Mutating a minibinder against a HicA family toxin

The target is a HicA family toxin from a type II toxin-antitoxin system of Alphaproteobacteria: MSHHNKKVLEAIFAHPLGSNIDFKDVEHALASYGVAVEEKAANKVSLSKDGRSVIVHRPHQHTLPKDEVATIRGFLIDCGITPEKAA

The starting design is a 94-residue minibinder: DLKEARELLKILEKGEYEDYREELEKLAKKYGIPSNLEDPELAYYTLKYIAPELAKKYLGISDAEFFAKFPRPKNIKKGLEKLKKFIREIIESN

The predicted pose of the binder on its target:
């Protein structure tokens, strides 16, 4: 298990949310937890697992907006991918 | 399962978040839901943890159908109320 990928997962679930969540790191971490990451259009990325899916927008900047992090967090909870279940 | 659902709804109906936060956090930890989520998100996902199994057992609704019916809502408070109503209806019919 990658230490970096687990830290990215922990950052997605941090409260208060830090401002330095890189979308490329999120893509790699989610893929390592079994999430299918697919480019649907230039700025739209599909995340899917076990019949669940969500569309998020690739940020123009490297840092994810807080609303997109919340969307990803909800998707991960629905898929059972959380730091507390890893513990 | 229906007993657990009744207990969770009772907790969520105790009034203000401060009145039920400690009990809700204990259940969230038991279910593996991040207990550091804030209300209403903590309440929503803790209740949503038990809902797919109830939908499948009592209504014959698959996991895929359940998550299509209950996507992440734009307004978490309204989504929570919809989910409460769904669970309450299952309880009242059984």
């Amino acid at each position: 298990m990658s230490h970096h990928n687990k830290k990215v997962l922990e950052a997605i679930f941090a409260h208060p949310l830090g401002s330095n969540i890189d979308f490329k790191d999120v893509e790699h971490a989610l893929a390592s937890y079994g999430v299918a990451v697919e480019e649907k259009a230039a700025n739209k990325v599909s995340l899917s697992k076990d019949g669940r899916s969500v569309i998020v927008h690739r940020p123009h900047q490297h840092t994810l907006p807080k609303d997109e992090v919340a969307t990803i967090r909800g998707f991960l909870i629905d898929c059972g991918i959380t730091p507390e279940k890893a513990a | 399962d229906l007993k657990e659902a009744r207990e969770l709804l009772k907790i969520l109906e105790k009034g203000e978040y401060e009145d039920y936060r400690e009990e809700l956090e204990k259940l969230a930890k038991k279910y593996g839901i991040p207990s550091n989520l804030e209300d209403p998100e903590l309440a929503y996902y803790t209740l949503k943890y038990i809902a797919p199994e109830l939908a499948k057992k009592y209504l014959g609704i698959s996991d895929a159908e359940f998550f299509a019916k209950f996507p992440r809502p734009k307004n978490i408070k309204k989504g929570l109320e919809k989910l409460k109503k769904f669970i309450r209806e299952i309880i009242e019919s059984n």

The site centres on a target helix bearing Ala70, Arg73, Gly74, Ile77 and Asp78, with Phe13, His15, Arg52 and Thr82 nearby. At the start, a binder loop lays Pro34 against target Phe13, Ile77 and Thr82. The binder's third helix rests Tyr45 on Gly74 and Ile77, and forms salt bridges from Glu41 to Arg73 and from Lys48 to Asp78. Phe67, in its fourth helix, lies against target Arg52 and Asp78.

All structures and effects on binding described here are computed, not measured. Each step mutates the template, meaning the best binder design so far.

Step 1. Ile33→Leu/Pro52→Arg is predicted to improve binding. Binder Pro52, in the third helix, has no stable partner, whereas the arginine hydrogen-bonds to the backbone of target Asp78. Leu33, like the isoleucine, only grazes the target. The pose shifts: binder Tyr31 gains a backbone hydrogen bond to Lys85, Tyr45 meets Asp78, and Lys48 nears the like-charged target Arg52. Meanwhile binder Asn36 loses its hydrogen bond to Phe13, and Glu41 its salt bridge. Removing a helical proline may also help, but neither mutation is tested alone. Both enter the template.

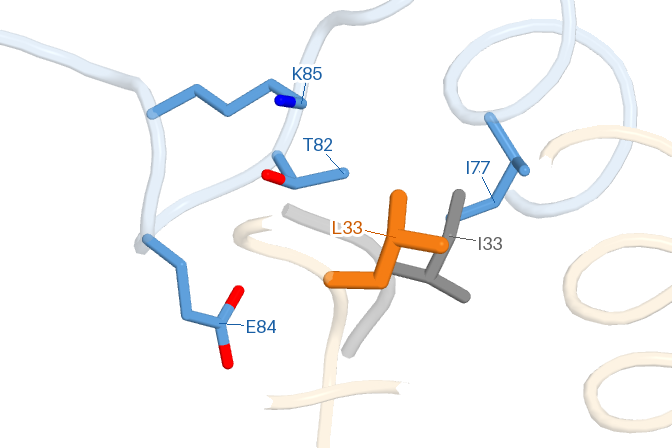
Ile33→Leu, with the old side chain in gray, the new one in orange, and target Ile77, Thr82, Glu84 and Lys85 in blue. Each close-up shows one of several predicted models, with close polar atoms joined by dashes; the text follows the consensus of the predictions, so the two can differ.

Step 2. Arg72→Pro/Glu81→Lys is predicted to impair binding. In a binder loop, Arg72 brushes target Thr71, while the proline brushes Lys66 in a different pose. Position 81, in the fifth helix, makes no lasting contact either way. These faint contacts do not explain the loss, and the template stands.

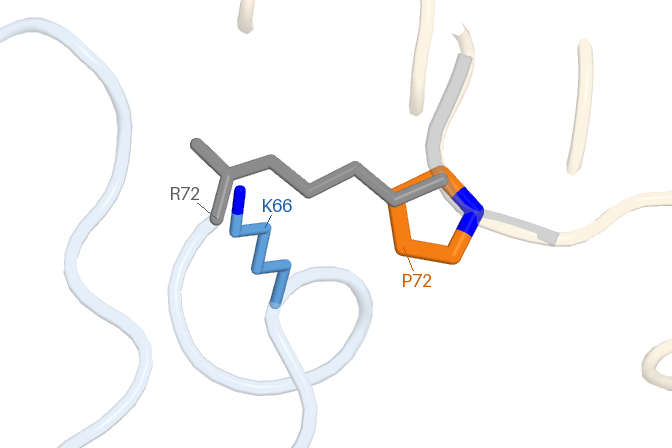
Arg72→Pro near target Lys66, with the old binder laid onto the new pose.

Step 3. With Glu41→Arg, predicted binding improves. The glutamate only skims target Ala70, whereas the arginine settles against it. Its longer side chain probably covers the small alanine better, and a positive charge may suit the nearby target Asp67. Arg41 is carried forward.

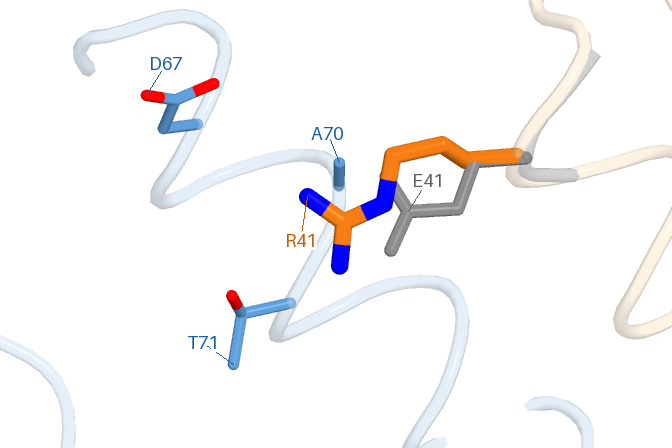
Glu41→Arg beside target Asp67, Ala70 and Thr71.

Step 4. Gly32→Ala/Leu33→Tyr/Asp39→Glu/Arg41→Leu is predicted to impair binding severely. In the template, Gly32 makes a backbone hydrogen bond to target Thr82, Leu33 lightly touches that region, Asp39 pairs with Arg73, and Arg41 covers Ala70. The variant has no reliable pose, so its contacts are unknown. Crowding of the loop or loss of the positive charge could be responsible. All four mutations are dropped.

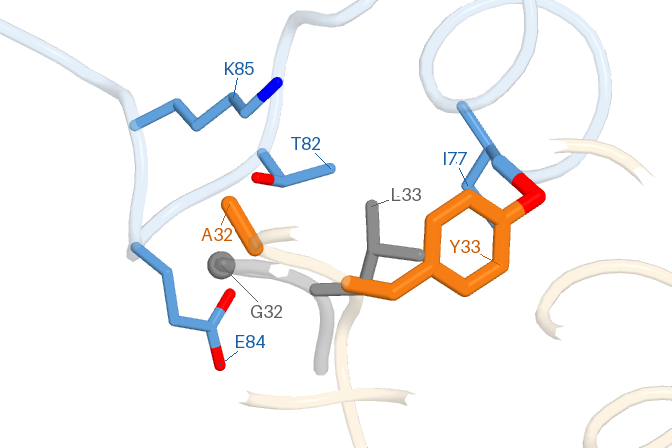
Leu33→Tyr and Gly32→Ala near target Ile77, Thr82, Glu84 and Lys85.

Step 5. Asn36→Lys/Lys48→Arg leaves predicted binding about the same. Binder Arg48 keeps the lysine's salt bridge to target Asp78 and adds packing against it, still close to target Arg52. In the binder loop, however, position 36 lets go of His15, and Pro34 loses Ile77. Gains and losses may cancel, and the template is unchanged.

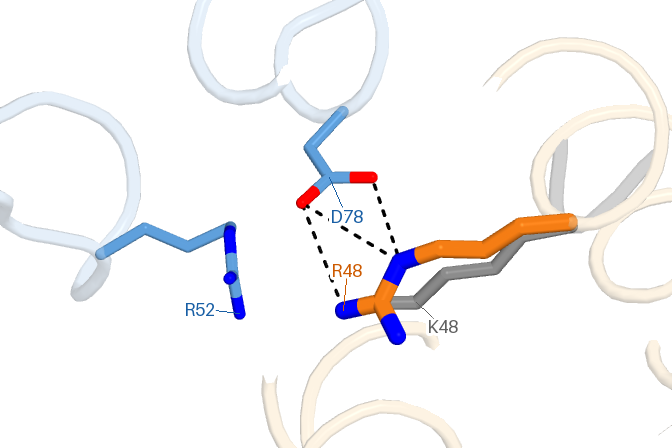
Lys48→Arg with target Arg52 and Asp78.

Step 6. Lys48→Arg/Ile61→Met/Arg72→Pro/Asn94→Gln is predicted to improve binding. Arg48 again adds packing to its salt bridge with target Asp78, this time with binder Asn36 retained. Pro72 trades a hydrogen bond to target Thr71 for a glancing touch on target Arg52, while positions 61 and 94 have no steady contact before or after. The extra packing is a plausible contributor, but no mutation is isolated, and both Arg48 and Pro72 have appeared in combinations that bring no gain. All four join the template.

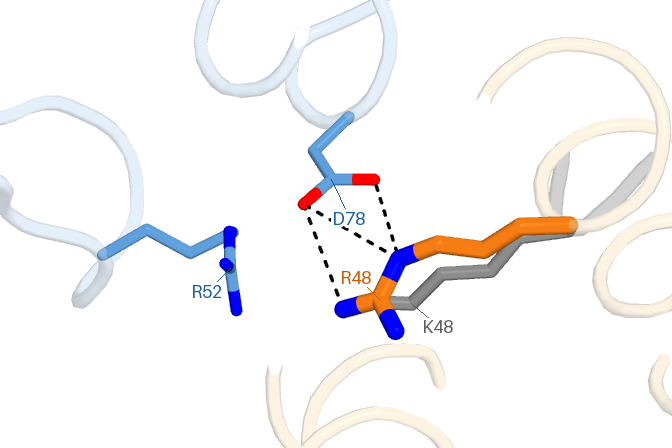
Lys48→Arg beside target Arg52 and Asp78.

Step 7. After Asn36→Lys/Asp63→Asn, predicted binding is essentially unchanged. Position 36 exchanges packing on target His15 for a backbone hydrogen bond to it, and position 63, in the fourth helix, stays out of the interface. Binder Tyr49 gains contact with Lys85, but Pro34 and Leu42 lose Ile77, which may amount to an even trade. Neither mutation is kept.

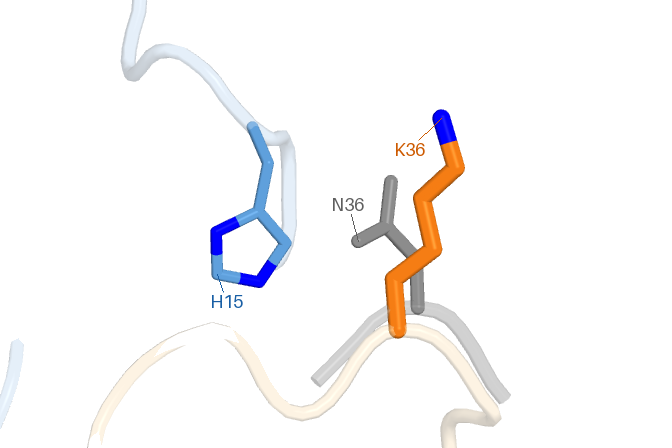
Asn36→Lys next to target His15.

Step 8. Leu8→Ile is predicted to have little effect on binding. Neither residue engages the target from this position in the first helix, and the two are similarly hydrophobic. The template keeps Leu8.

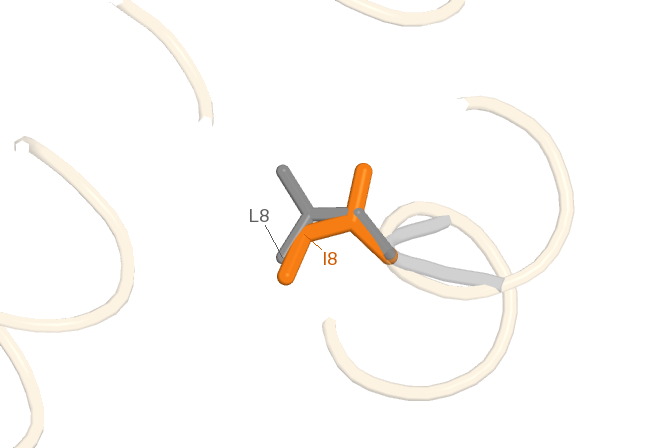
Leu8→Ile, with no target residue close enough to be drawn.

Step 9. Pro34→Asp/Arg41→Glu/Leu42→Phe/Tyr49→Ile is predicted to impair binding greatly. Template residues Pro34, Leu42 and Tyr49 surround target Ile77, the first two also covering Phe13, and Arg41 by now forms a salt bridge with target Asp67. The variant cannot be placed with confidence. It would plausibly put one carboxylate on a hydrophobic patch and another near an acid. The set is discarded.

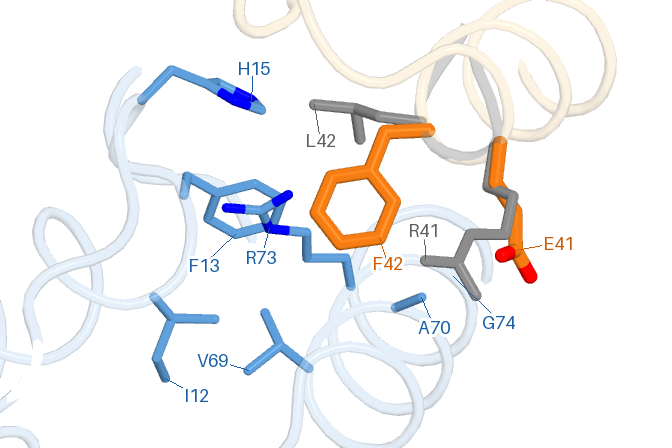
Leu42→Phe and Arg41→Glu laid onto the earlier pose, near target residues including Phe13, His15, Ala70 and Arg73.

Step 10. Pro34→Arg/Arg41→Asn/Leu42→Ile/Phe67→Leu sharply impairs predicted binding. No dependable pose emerges, so only the old contacts offer clues. A bulky charge replaces the proline on target Phe13 and Ile77, and isoleucine reshapes the same hydrophobic contact. Asparagine cannot form the salt bridge to target Asp67, and leucine offers target Arg52 and Asp78 no aromatic face. Any of these could matter, and none is adopted.

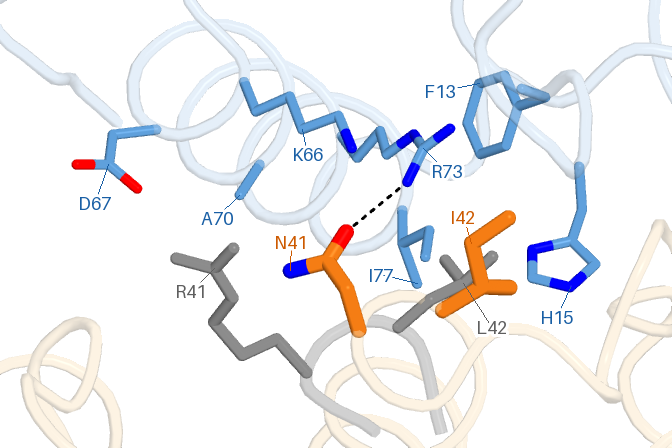
Leu42→Ile and Arg41→Asn near target residues including Phe13, Asp67, Ala70 and Ile77.

Step 11. For Ser35→His/Leu42→Tyr/Tyr45→Ile/Tyr49→Asp, the prediction is badly impaired binding. Binder Ser35 only grazes target Glu84, but the other three residues all lie against Ile77, with Tyr45 also spanning Gly74 and Asp78. Changing their size and polarity together probably spoils that fit, although the variant gives no trustworthy pose to inspect. The template stays.

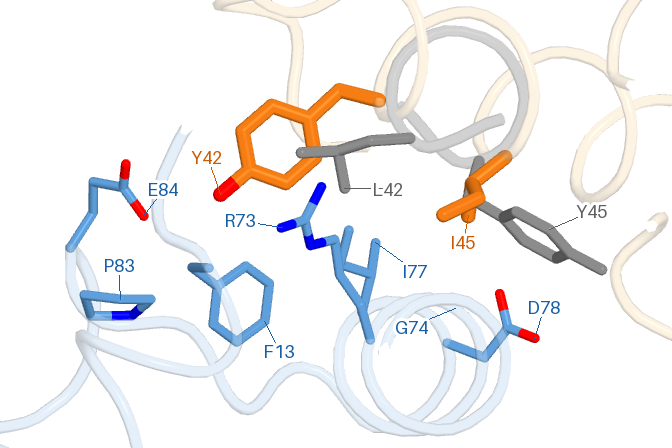
Leu42→Tyr and Tyr45→Ile facing target residues including Phe13, Gly74, Ile77 and Asp78.

Step 12. The binder mutation Arg52→His is predicted to impair binding strongly. The hydrogen bond to the backbone of target Asp78 disappears, and the histidine merely brushes the target's own Arg52. Binder Pro34 also loses its packing on Ile77, and Arg48 its packing on Asp78. Histidine seems too short to make the bond, which the original proline also lacks. The arginine is retained.

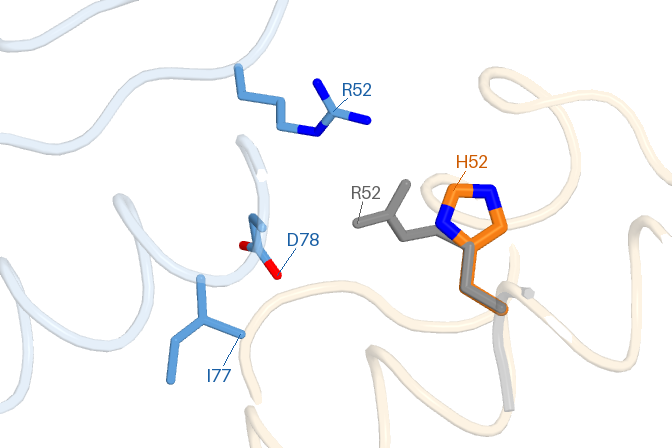
Binder Arg52→His with target Arg52, Ile77 and Asp78.

Step 13. Leu33→Met/Leu42→Ser/Tyr45→Gln/Phe67→Trp is predicted to impair binding by a wide margin, and its pose is uncertain. Serine and glutamine would strip hydrophobic cover from target Phe13, Gly74 and Ile77, while tryptophan may crowd target Arg52 and Asp78. Binder Leu33 has only light contacts to lose, but the effects cannot be separated. Nothing is carried forward.

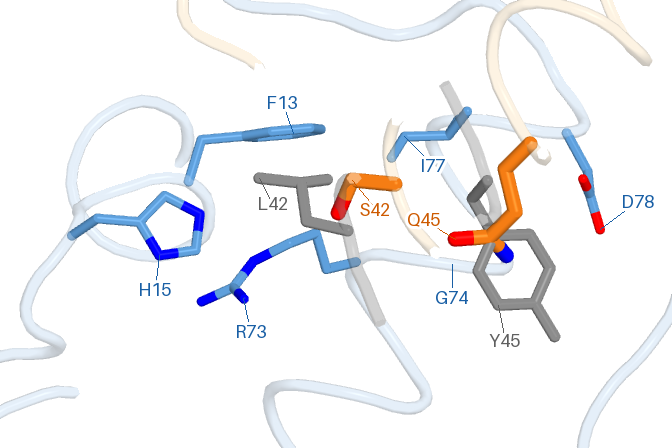
Tyr45→Gln and Leu42→Ser near target residues including Phe13, Gly74 and Ile77.

Step 14. Arg41→Glu, a return to the starting residue, heavily impairs predicted binding. The salt bridge to target Asp67 is lost, contact with Ala70 dwindles, and binder Arg48 stops packing against Asp78. Together with step 3, this suggests that the surface around Asp67 prefers a positive side chain and repels a negative one. Arg41 stays.

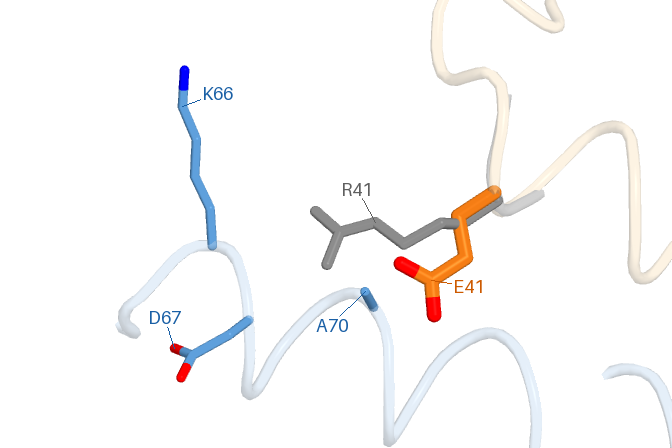
Arg41→Glu beside target Lys66, Asp67 and Ala70.

Step 15. Arg48→Phe is predicted to impair binding severely, leaving no reliable pose. Phenylalanine removes a like charge from beside target Arg52, but cannot form the salt bridge to target Asp78 that both lysine and arginine make. That pairing appears to outweigh the repulsion, and the template keeps Arg48.

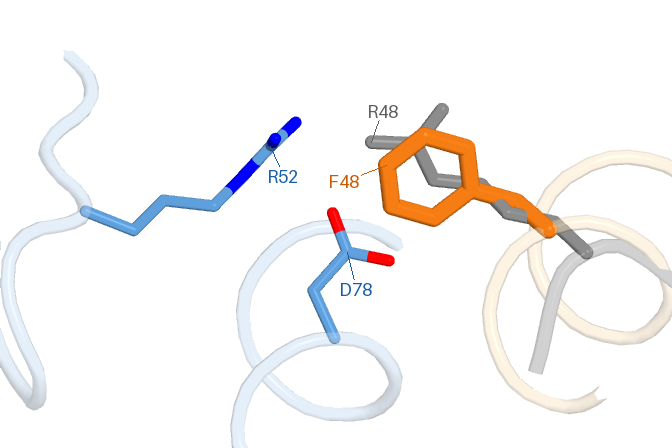
Arg48→Phe with target Arg52 and Asp78.

Step 16. With Phe67→Tyr, predicted binding is greatly impaired. The tyrosine hydrogen-bonds to target Asp78 and still lies against it, but no longer rests on target Arg52. Binder Tyr45 loses its packing on Ile77 and Asp78, and Arg48 its packing on Asp78. The new hydrogen bond apparently costs more in neighbouring contacts than it returns, so Phe67 remains.

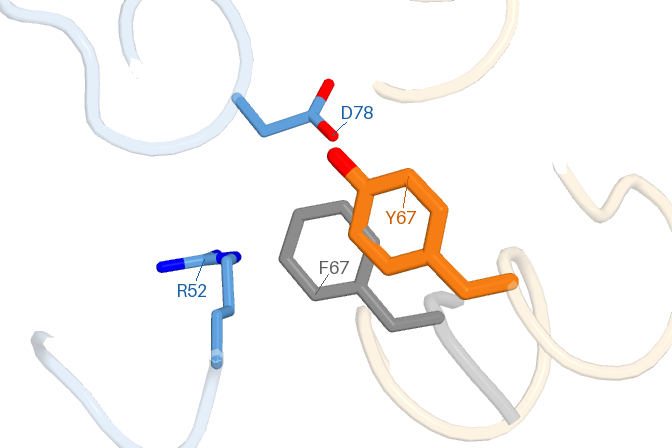
Phe67→Tyr beside target Arg52 and Asp78.

The best design is the template from step 6, carrying Ile33→Leu/Glu41→Arg/Lys48→Arg/Pro52→Arg/Ile61→Met/Arg72→Pro/Asn94→Gln. It has a confidently modelled interface and is predicted to bind far better than the start: DLKEARELLKILEKGEYEDYREELEKLAKKYGLPSNLEDPRLAYYTLRYIARELAKKYLGMSDAEFFAKFPPPKNIKKGLEKLKKFIREIIESQ

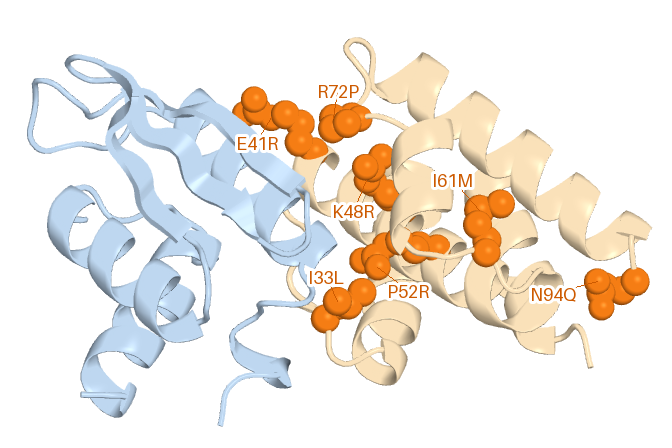
The final complex, with the target in pale blue, the binder in pale orange and the side chains that differ from the start as orange spheres.

Against this target, the predictions favor long, positive side chains along the binder's third helix: arginine at 41 for target Asp67 and Ala70, arginine or lysine at 48 for the Asp78 side chain, and arginine at 52 for the Asp78 backbone. They also favor phenylalanine at 67, against target Arg52 and Asp78. Single mutations argue against glutamate at 41, phenylalanine at 48, histidine at 52 and tyrosine at 67.

The modelled interface also rests on hydrophobic and aromatic cover from binder Pro34, Leu42, Tyr45 and Tyr49 over the patch formed by target Phe13, Gly74 and Ile77. Around it, binder Tyr31 and Gly32 make backbone hydrogen bonds, and Asp39 pairs with target Arg73. Charged or small polar replacements in the hydrophobic cluster look best avoided, although that evidence comes only from mutations made in groups.